Biochemist: The target is the prophage CP4-57 regulatory protein from Haemophilus.

Its sequence: MPDKTTTPSNDTEQAPRFLRRKSTAERLGVSLTTLDDWRNPKAKRYRPDFPKAIKVANGATCFLESEINAYVLKLANECRVS

The starting nanobody, numbered sequentially along the chain: EVQLLESGGGEVQPGGSLRLSCAASGFISSDNIDHWYRQAPGKQREWVSTIDSDGTTRYASSVKGRFTISRDNAKNTLYLQMSSLRAEDTAVYYCAKITLTPTGYEYELYWGQGTLVTVKP

Structural biologist: All the structures and binding effects we discuss are inferred by computation, not measured.

Biochemist: How would you classify the effect of the binder change Leu100Asp on predicted affinity: enhancing, neutral or detrimental?

Structural biologist: Detrimental, by prediction. Leu100, in the binder's CDR3 loop, rests against target Lys52. Aspartate could in principle pair with that lysine, but this mutant has no reliably modelled complex, so its contacts are unknown. The starting design remains our baseline.

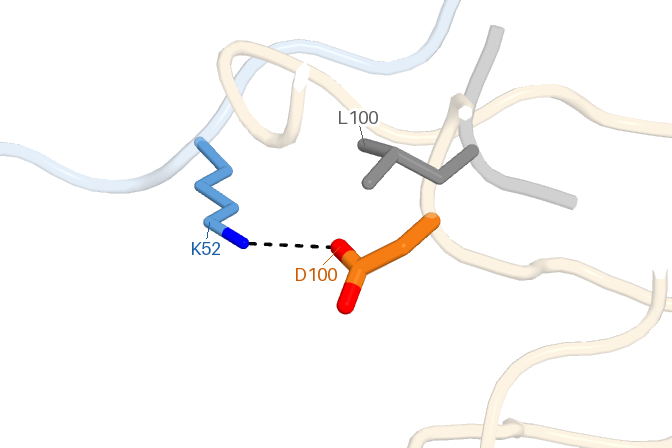
Binder change Leu100Asp beside target Lys52, with the old side chain gray, the new one orange and the target residue blue. These views use one predicted model apiece and draw its polar contacts as dashes; the text counts only contacts that most of the models share.

Biochemist: Is Asp52Tyr, in the binder's CDR2, expected to bind less well than the baseline?

Structural biologist: Yes, weaker binding is predicted. The aspartate has no consistent contact with the target, and the mutant's placement is uncertain, so the contacts don't explain the loss.

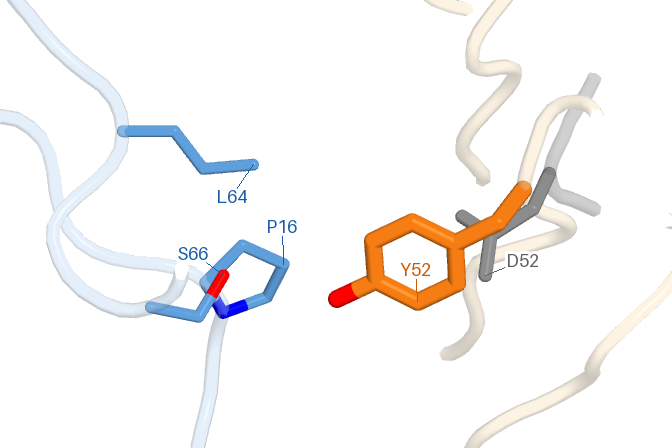
Binder change Asp52Tyr, with target Pro16, Leu64 and Ser66.

Biochemist: Is Tyr107Phe one to keep, or is it expected to bind worse?

Structural biologist: It is predicted to bind worse. Tyr107, in CDR3, lies against target Lys52 and Ile54, while its backbone hydrogen-bonds to those of Ala53 and Lys55. Phenylalanine lacks only the hydroxyl, yet no dependable binding arrangement emerges. That suggests a polar tip is useful here.

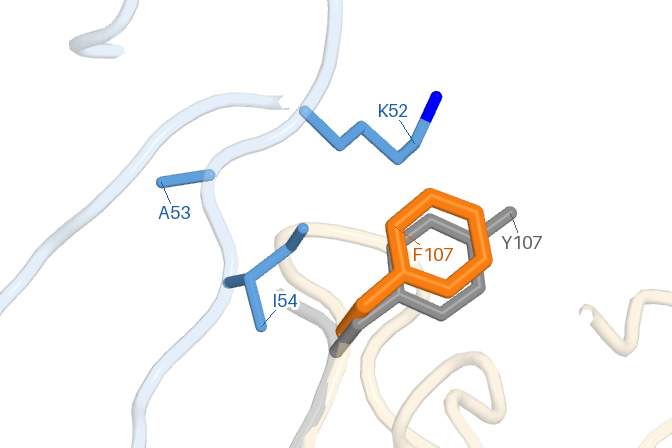
Binder change Tyr107Phe, with target Lys52, Ala53 and Ile54.

Biochemist: Does Thr101Asp make the nanobody a weaker binder, as modelled?

Structural biologist: Yes, far weaker in the prediction. This CDR3 threonine makes no lasting contact with the target, and the mutant cannot be placed with confidence. The added charge might disturb the loop, but no contact accounts for the result.

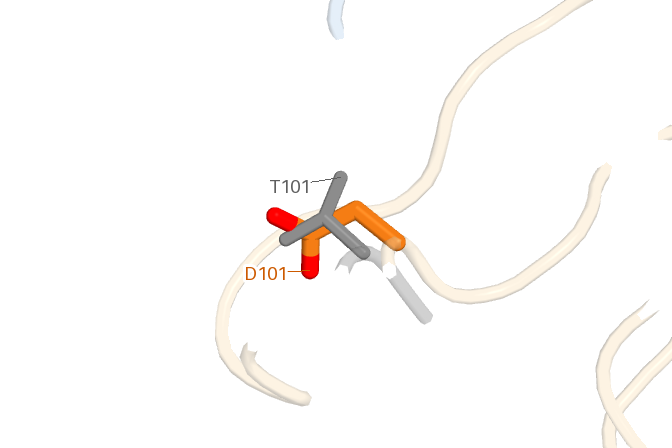
Binder change Thr101Asp, with no target residue near enough to draw.

Biochemist: Is Leu100Tyr enhancing, neutral or detrimental?

Structural biologist: Strongly detrimental to computed affinity. Leucine sits against target Lys52, whereas tyrosine leaves the binding geometry unresolved. Perhaps a large, rigid ring fits poorly in this part of CDR3.

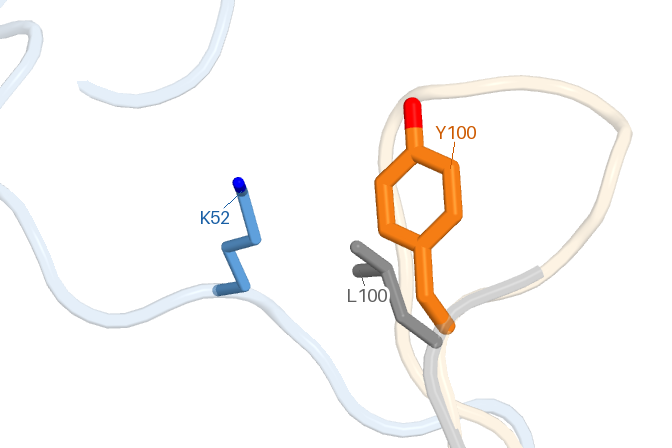
Binder change Leu100Tyr beside target Lys52.

Biochemist: Would you expect Tyr107Gln to bind less well than the baseline?

Structural biologist: No, better binding is expected, and it becomes the baseline. Glutamine preserves the packing against target Lys52 and Ile54 and the backbone bonds to Ala53 and Lys55. Elsewhere, binder Trp47 now meets target Glu13, binder Ile98 reaches target Leu64, and the backbone of binder Gly104 bonds to target Lys52, although binder Leu109 loses target Phe18. A slimmer polar side chain may let the loop settle more comfortably.

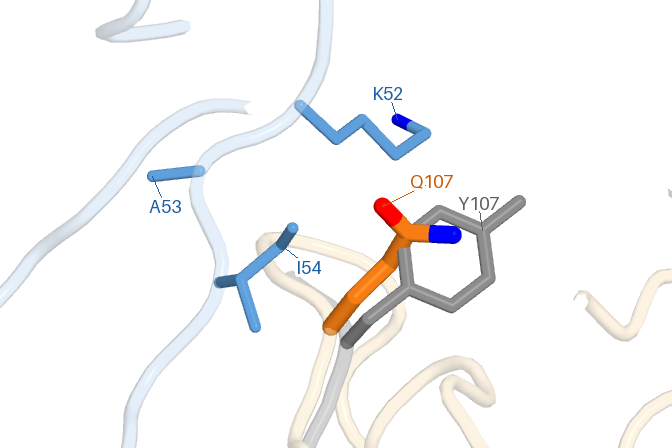
Binder change Tyr107Gln, with target Lys52, Ala53 and Ile54.

Biochemist: With Gln107 in place, is Tyr105Asp worth keeping, or is it expected to bind worse?

Structural biologist: Worse, according to the prediction. Tyr105, in CDR3, leans on target Pro41, and aromatic rings commonly pack well against proline. Aspartate offers little nonpolar surface, a plausible reason for the loss, though the mutant's structure is too uncertain to show its contacts.

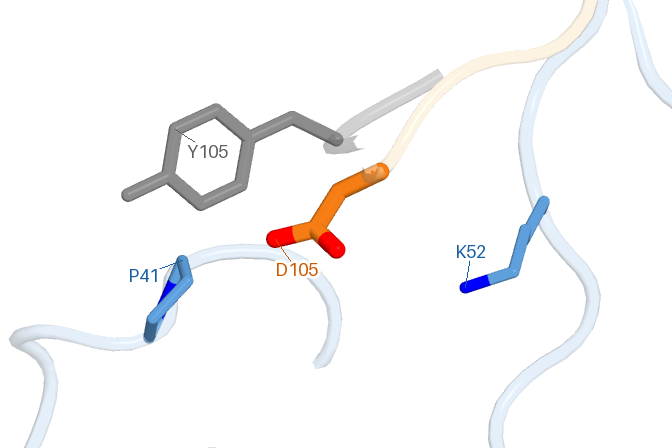
Binder change Tyr105Asp, with target Pro41 and Lys52.

Biochemist: Does Leu100Asp weaken computed binding when made on this baseline?

Structural biologist: No, predicted binding is far stronger, so the baseline becomes Leu100Asp/Tyr107Gln. Where leucine only touches target Lys52, aspartate forms a salt bridge with it. The same change is unfavorable alongside binder Tyr107, so its value depends on position 107. Both positions contact that lysine, and I infer that glutamine allows a geometry in which the charges can pair.

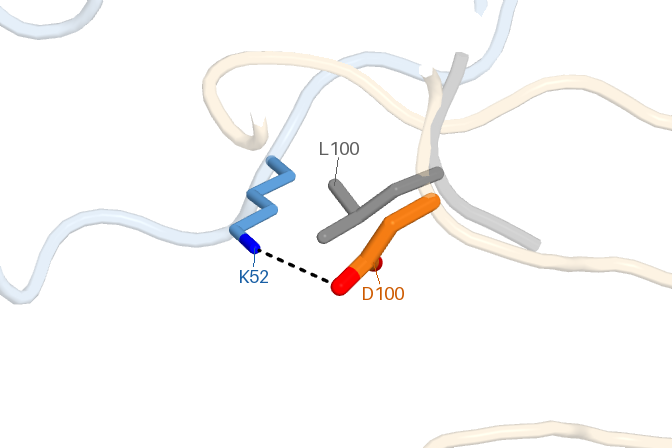
Binder change Leu100Asp in the Gln107 background, beside target Lys52.

Biochemist: How would you classify Tyr105Leu?

Structural biologist: Neutral, as modelled, and the baseline keeps tyrosine. Leucine takes over the contact with target Pro41, suggesting that a sizeable nonpolar surface is enough and need not be aromatic.

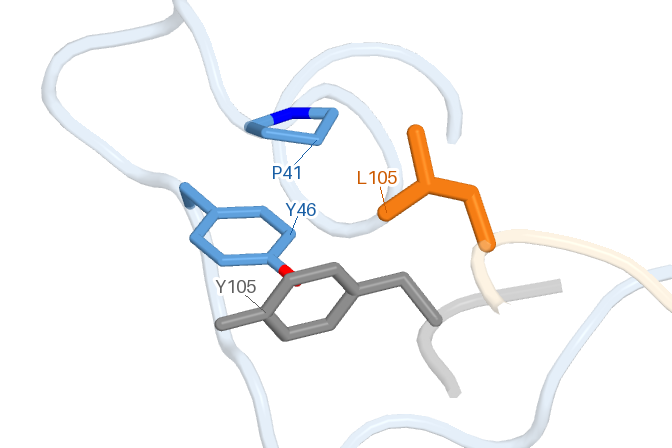
Binder change Tyr105Leu, with target Pro41 and Tyr46.

Biochemist: Is weaker binding expected from Tyr105Asn?

Structural biologist: Yes, a loss is predicted. Asparagine gives up target Pro41 and only grazes Lys52. Binder Leu109 regains target Phe18, apparently without compensating. A short polar side chain seems a poor partner for the proline.

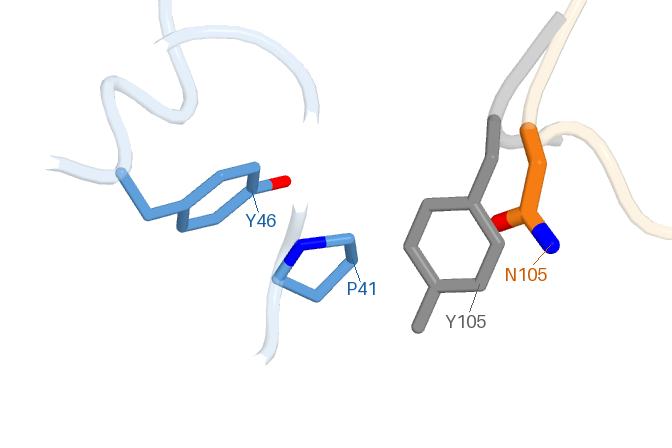
Binder change Tyr105Asn, with target Pro41 and Tyr46.

Biochemist: Should we keep Gln107Leu, or is it expected to bind worse than the baseline?

Structural biologist: It is predicted to bind far worse, so glutamine stays. Leucine retains the packing with target Lys52 and Ile54 and the backbone bonds. Binder Glu106 even gains a salt bridge to target Lys55, while binder Ile98 loses target Leu64. Those shifts hardly explain so large a drop, but as with phenylalanine, a wholly nonpolar side chain may be unwelcome beside the charged Lys52.

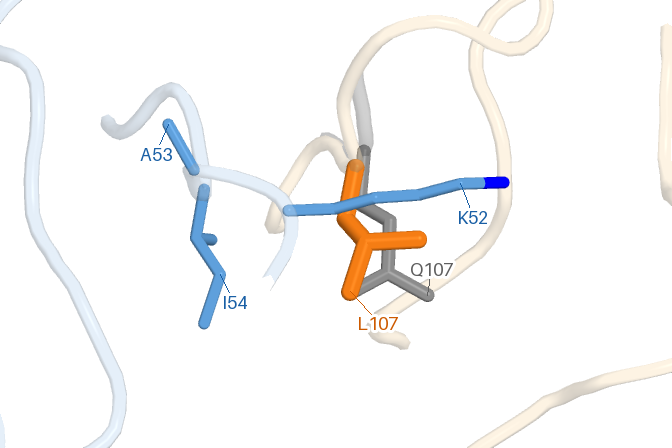
Binder change Gln107Leu, with target Lys52, Ala53 and Ile54.

Biochemist: Is Tyr59Asn, in CDR2, predicted to make this a weaker binder?

Structural biologist: No, computed binding is essentially unchanged, and the baseline stands. Tyr59 hydrogen-bonds through its backbone to target Glu13, whereas asparagine merely brushes Thr12 and Glu13. That bond appears to contribute little.

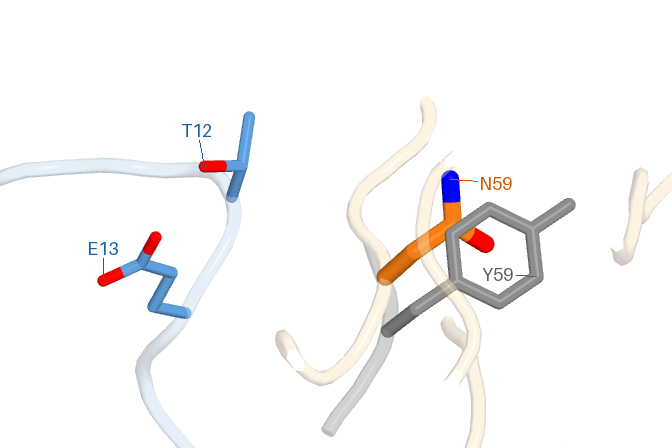
Binder change Tyr59Asn, with target Thr12 and Glu13.

Biochemist: Would you call Glu108Tyr enhancing, neutral or detrimental?

Structural biologist: Detrimental to predicted affinity. Either residue at this CDR3 position lies against target Lys55, but tyrosine removes a negative charge beside it. Binder Glu106 picks up a salt bridge to that lysine, and binder Leu109 touches target Phe18. Meanwhile, target Glu13 loses its packing with binder Trp47 and its salt bridge with binder Lys64. Either the missing charge or those framework losses could be responsible.

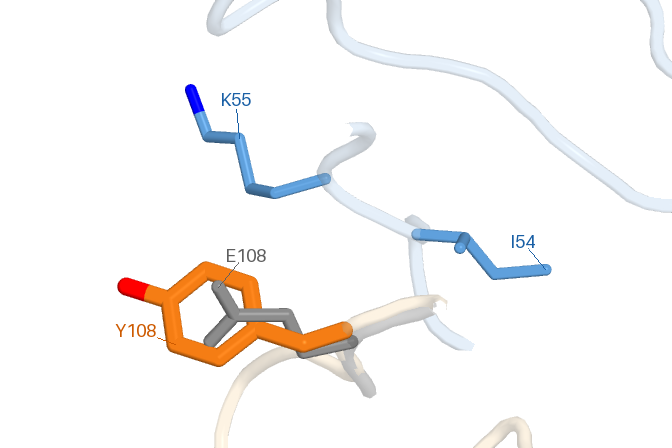
Binder change Glu108Tyr, with target Ile54 and Lys55.

Biochemist: Would you expect the Tyr59Trp mutant to bind less well?

Structural biologist: No, comparable binding is expected, and tyrosine stays. Tryptophan makes no persistent contact, and target Glu13 loses both the backbone bond from this position and the salt bridge from binder Lys64. Neither seems essential, so that bridge alone is unlikely to explain Glu108Tyr.

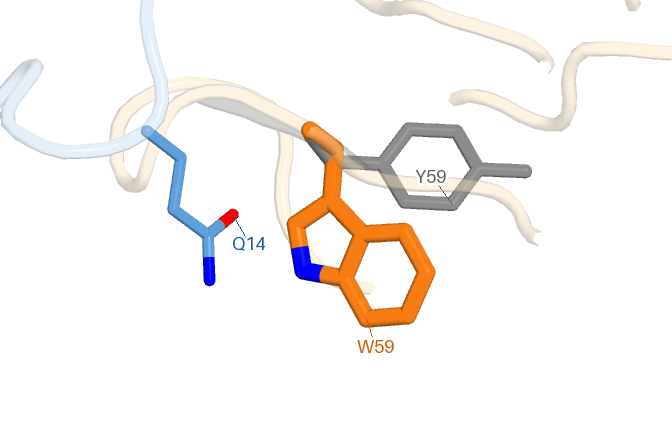
Binder change Tyr59Trp near target Gln14, with the old binder overlaid on the new pose.

Biochemist: Is Tyr105Ala a change to keep, or is it expected to bind worse?

Structural biologist: The prediction puts it below the baseline. Alanine loses target Pro41 and makes only a glancing contact with Lys52. Since leucine is tolerated, being nonpolar seems insufficient without the length to reach the proline.

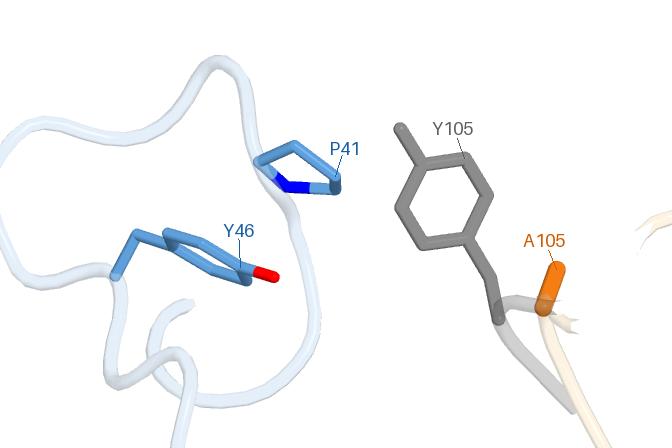
Binder change Tyr105Ala, with target Pro41 and Tyr46.

Biochemist: Does Gly104Lys weaken predicted binding?

Structural biologist: No, modelled binding is about the same, and the baseline retains glycine. This CDR3 position bonds to target Lys52 through its backbone both before and after the change, which probably explains why it accepts a long, charged side chain.

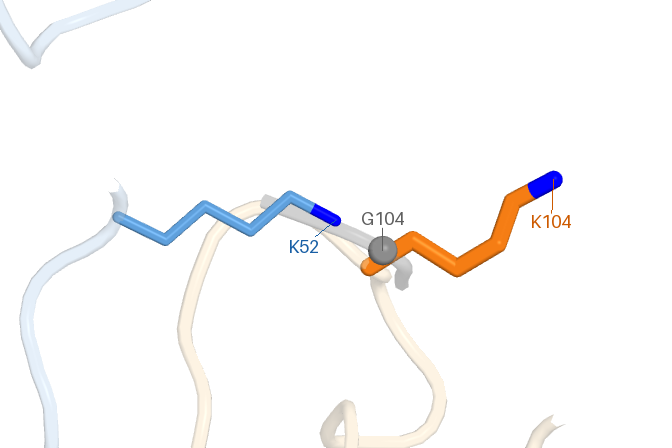
Binder change Gly104Lys beside target Lys52.

Biochemist: How would you classify the effect of Ile98Leu?

Structural biologist: Strongly detrimental, by prediction. Ile98, in CDR3, nestles against a hydrophobic patch of target Phe18, Ile54 and Leu64. Leucine keeps Ile54 and Leu64 but loses Phe18. Binder Gln107 also slips off target Ile54, while binder Glu106 gains contact with target Lys55. The two side chains are isomers, so shape is the likely issue: isoleucine branches nearer the backbone, which may suit this patch better.

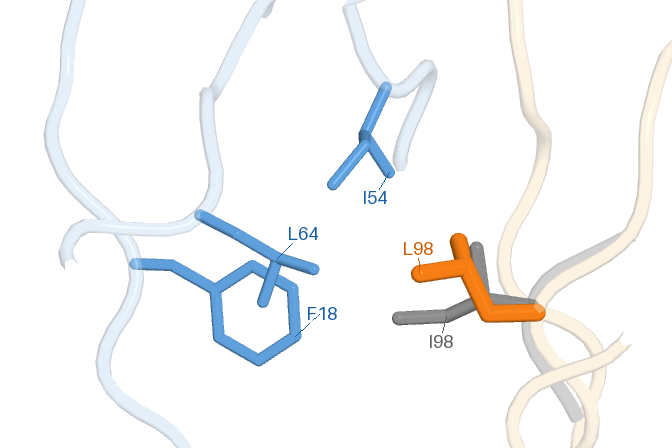
Binder change Ile98Leu, with target Phe18, Ile54 and Leu64.

Biochemist: Would Gln107Arg be expected to bind less well than the baseline?

Structural biologist: No, better binding is predicted, and the change is kept. Like glutamine, arginine lies along target Lys52 and Ile54 and holds the backbone bonds to Ala53 and Lys55. It adds a hydrogen bond to the backbone of Lys52 and a salt bridge to Glu67, on a target helix. Its long stem seems to supply the packing while its charged tip reaches new partners.

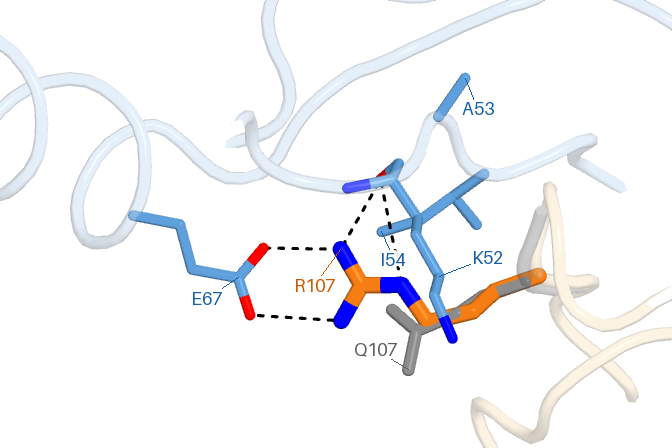
Binder change Gln107Arg, with target Lys52, Ala53, Ile54 and Glu67.

Biochemist: Which design comes out best overall?

Structural biologist: Leu100Asp/Tyr107Arg, which is predicted to bind far better than the starting nanobody and has a confidently modelled interface.

Its sequence: EVQLLESGGGEVQPGGSLRLSCAASGFISSDNIDHWYRQAPGKQREWVSTIDSDGTTRYASSVKGRFTISRDNAKNTLYLQMSSLRAEDTAVYYCAKITDTPTGYERELYWGQGTLVTVKP

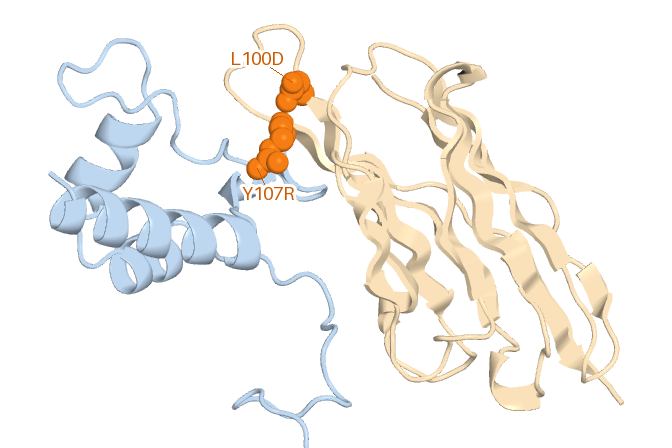
The final complex, with the target pale blue, the binder pale orange and the side chains from Leu100Asp/Tyr107Arg as orange spheres.

Biochemist: So what does this target want from a binder?

Structural biologist: The predictions favor a CDR3 that pairs backbone to backbone with target Ala53 and Lys55, through binder positions 107 and 109. At 107 they favor a long, flexible side chain with a polar end, especially arginine, which reaches target Glu67. At 100 they favor aspartate opposite target Lys52, a benefit that appears with binder Gln107 but not Tyr107. They also favor isoleucine at 98 for the hydrophobic patch, tyrosine or leucine at 105 for target Pro41, and glutamate over tyrosine at 108 beside target Lys55.

Outside CDR3, binder His35, Trp47 and Arg58 hold the target loop from Glu13 to Pro16, though no mutant tests them. Binder positions 59 and 104 tolerate the changes tried. The predictions argue against phenylalanine or leucine at 107, short side chains at 105, leucine at 98, aspartate at 101, and tyrosine at binder position 52 or 100.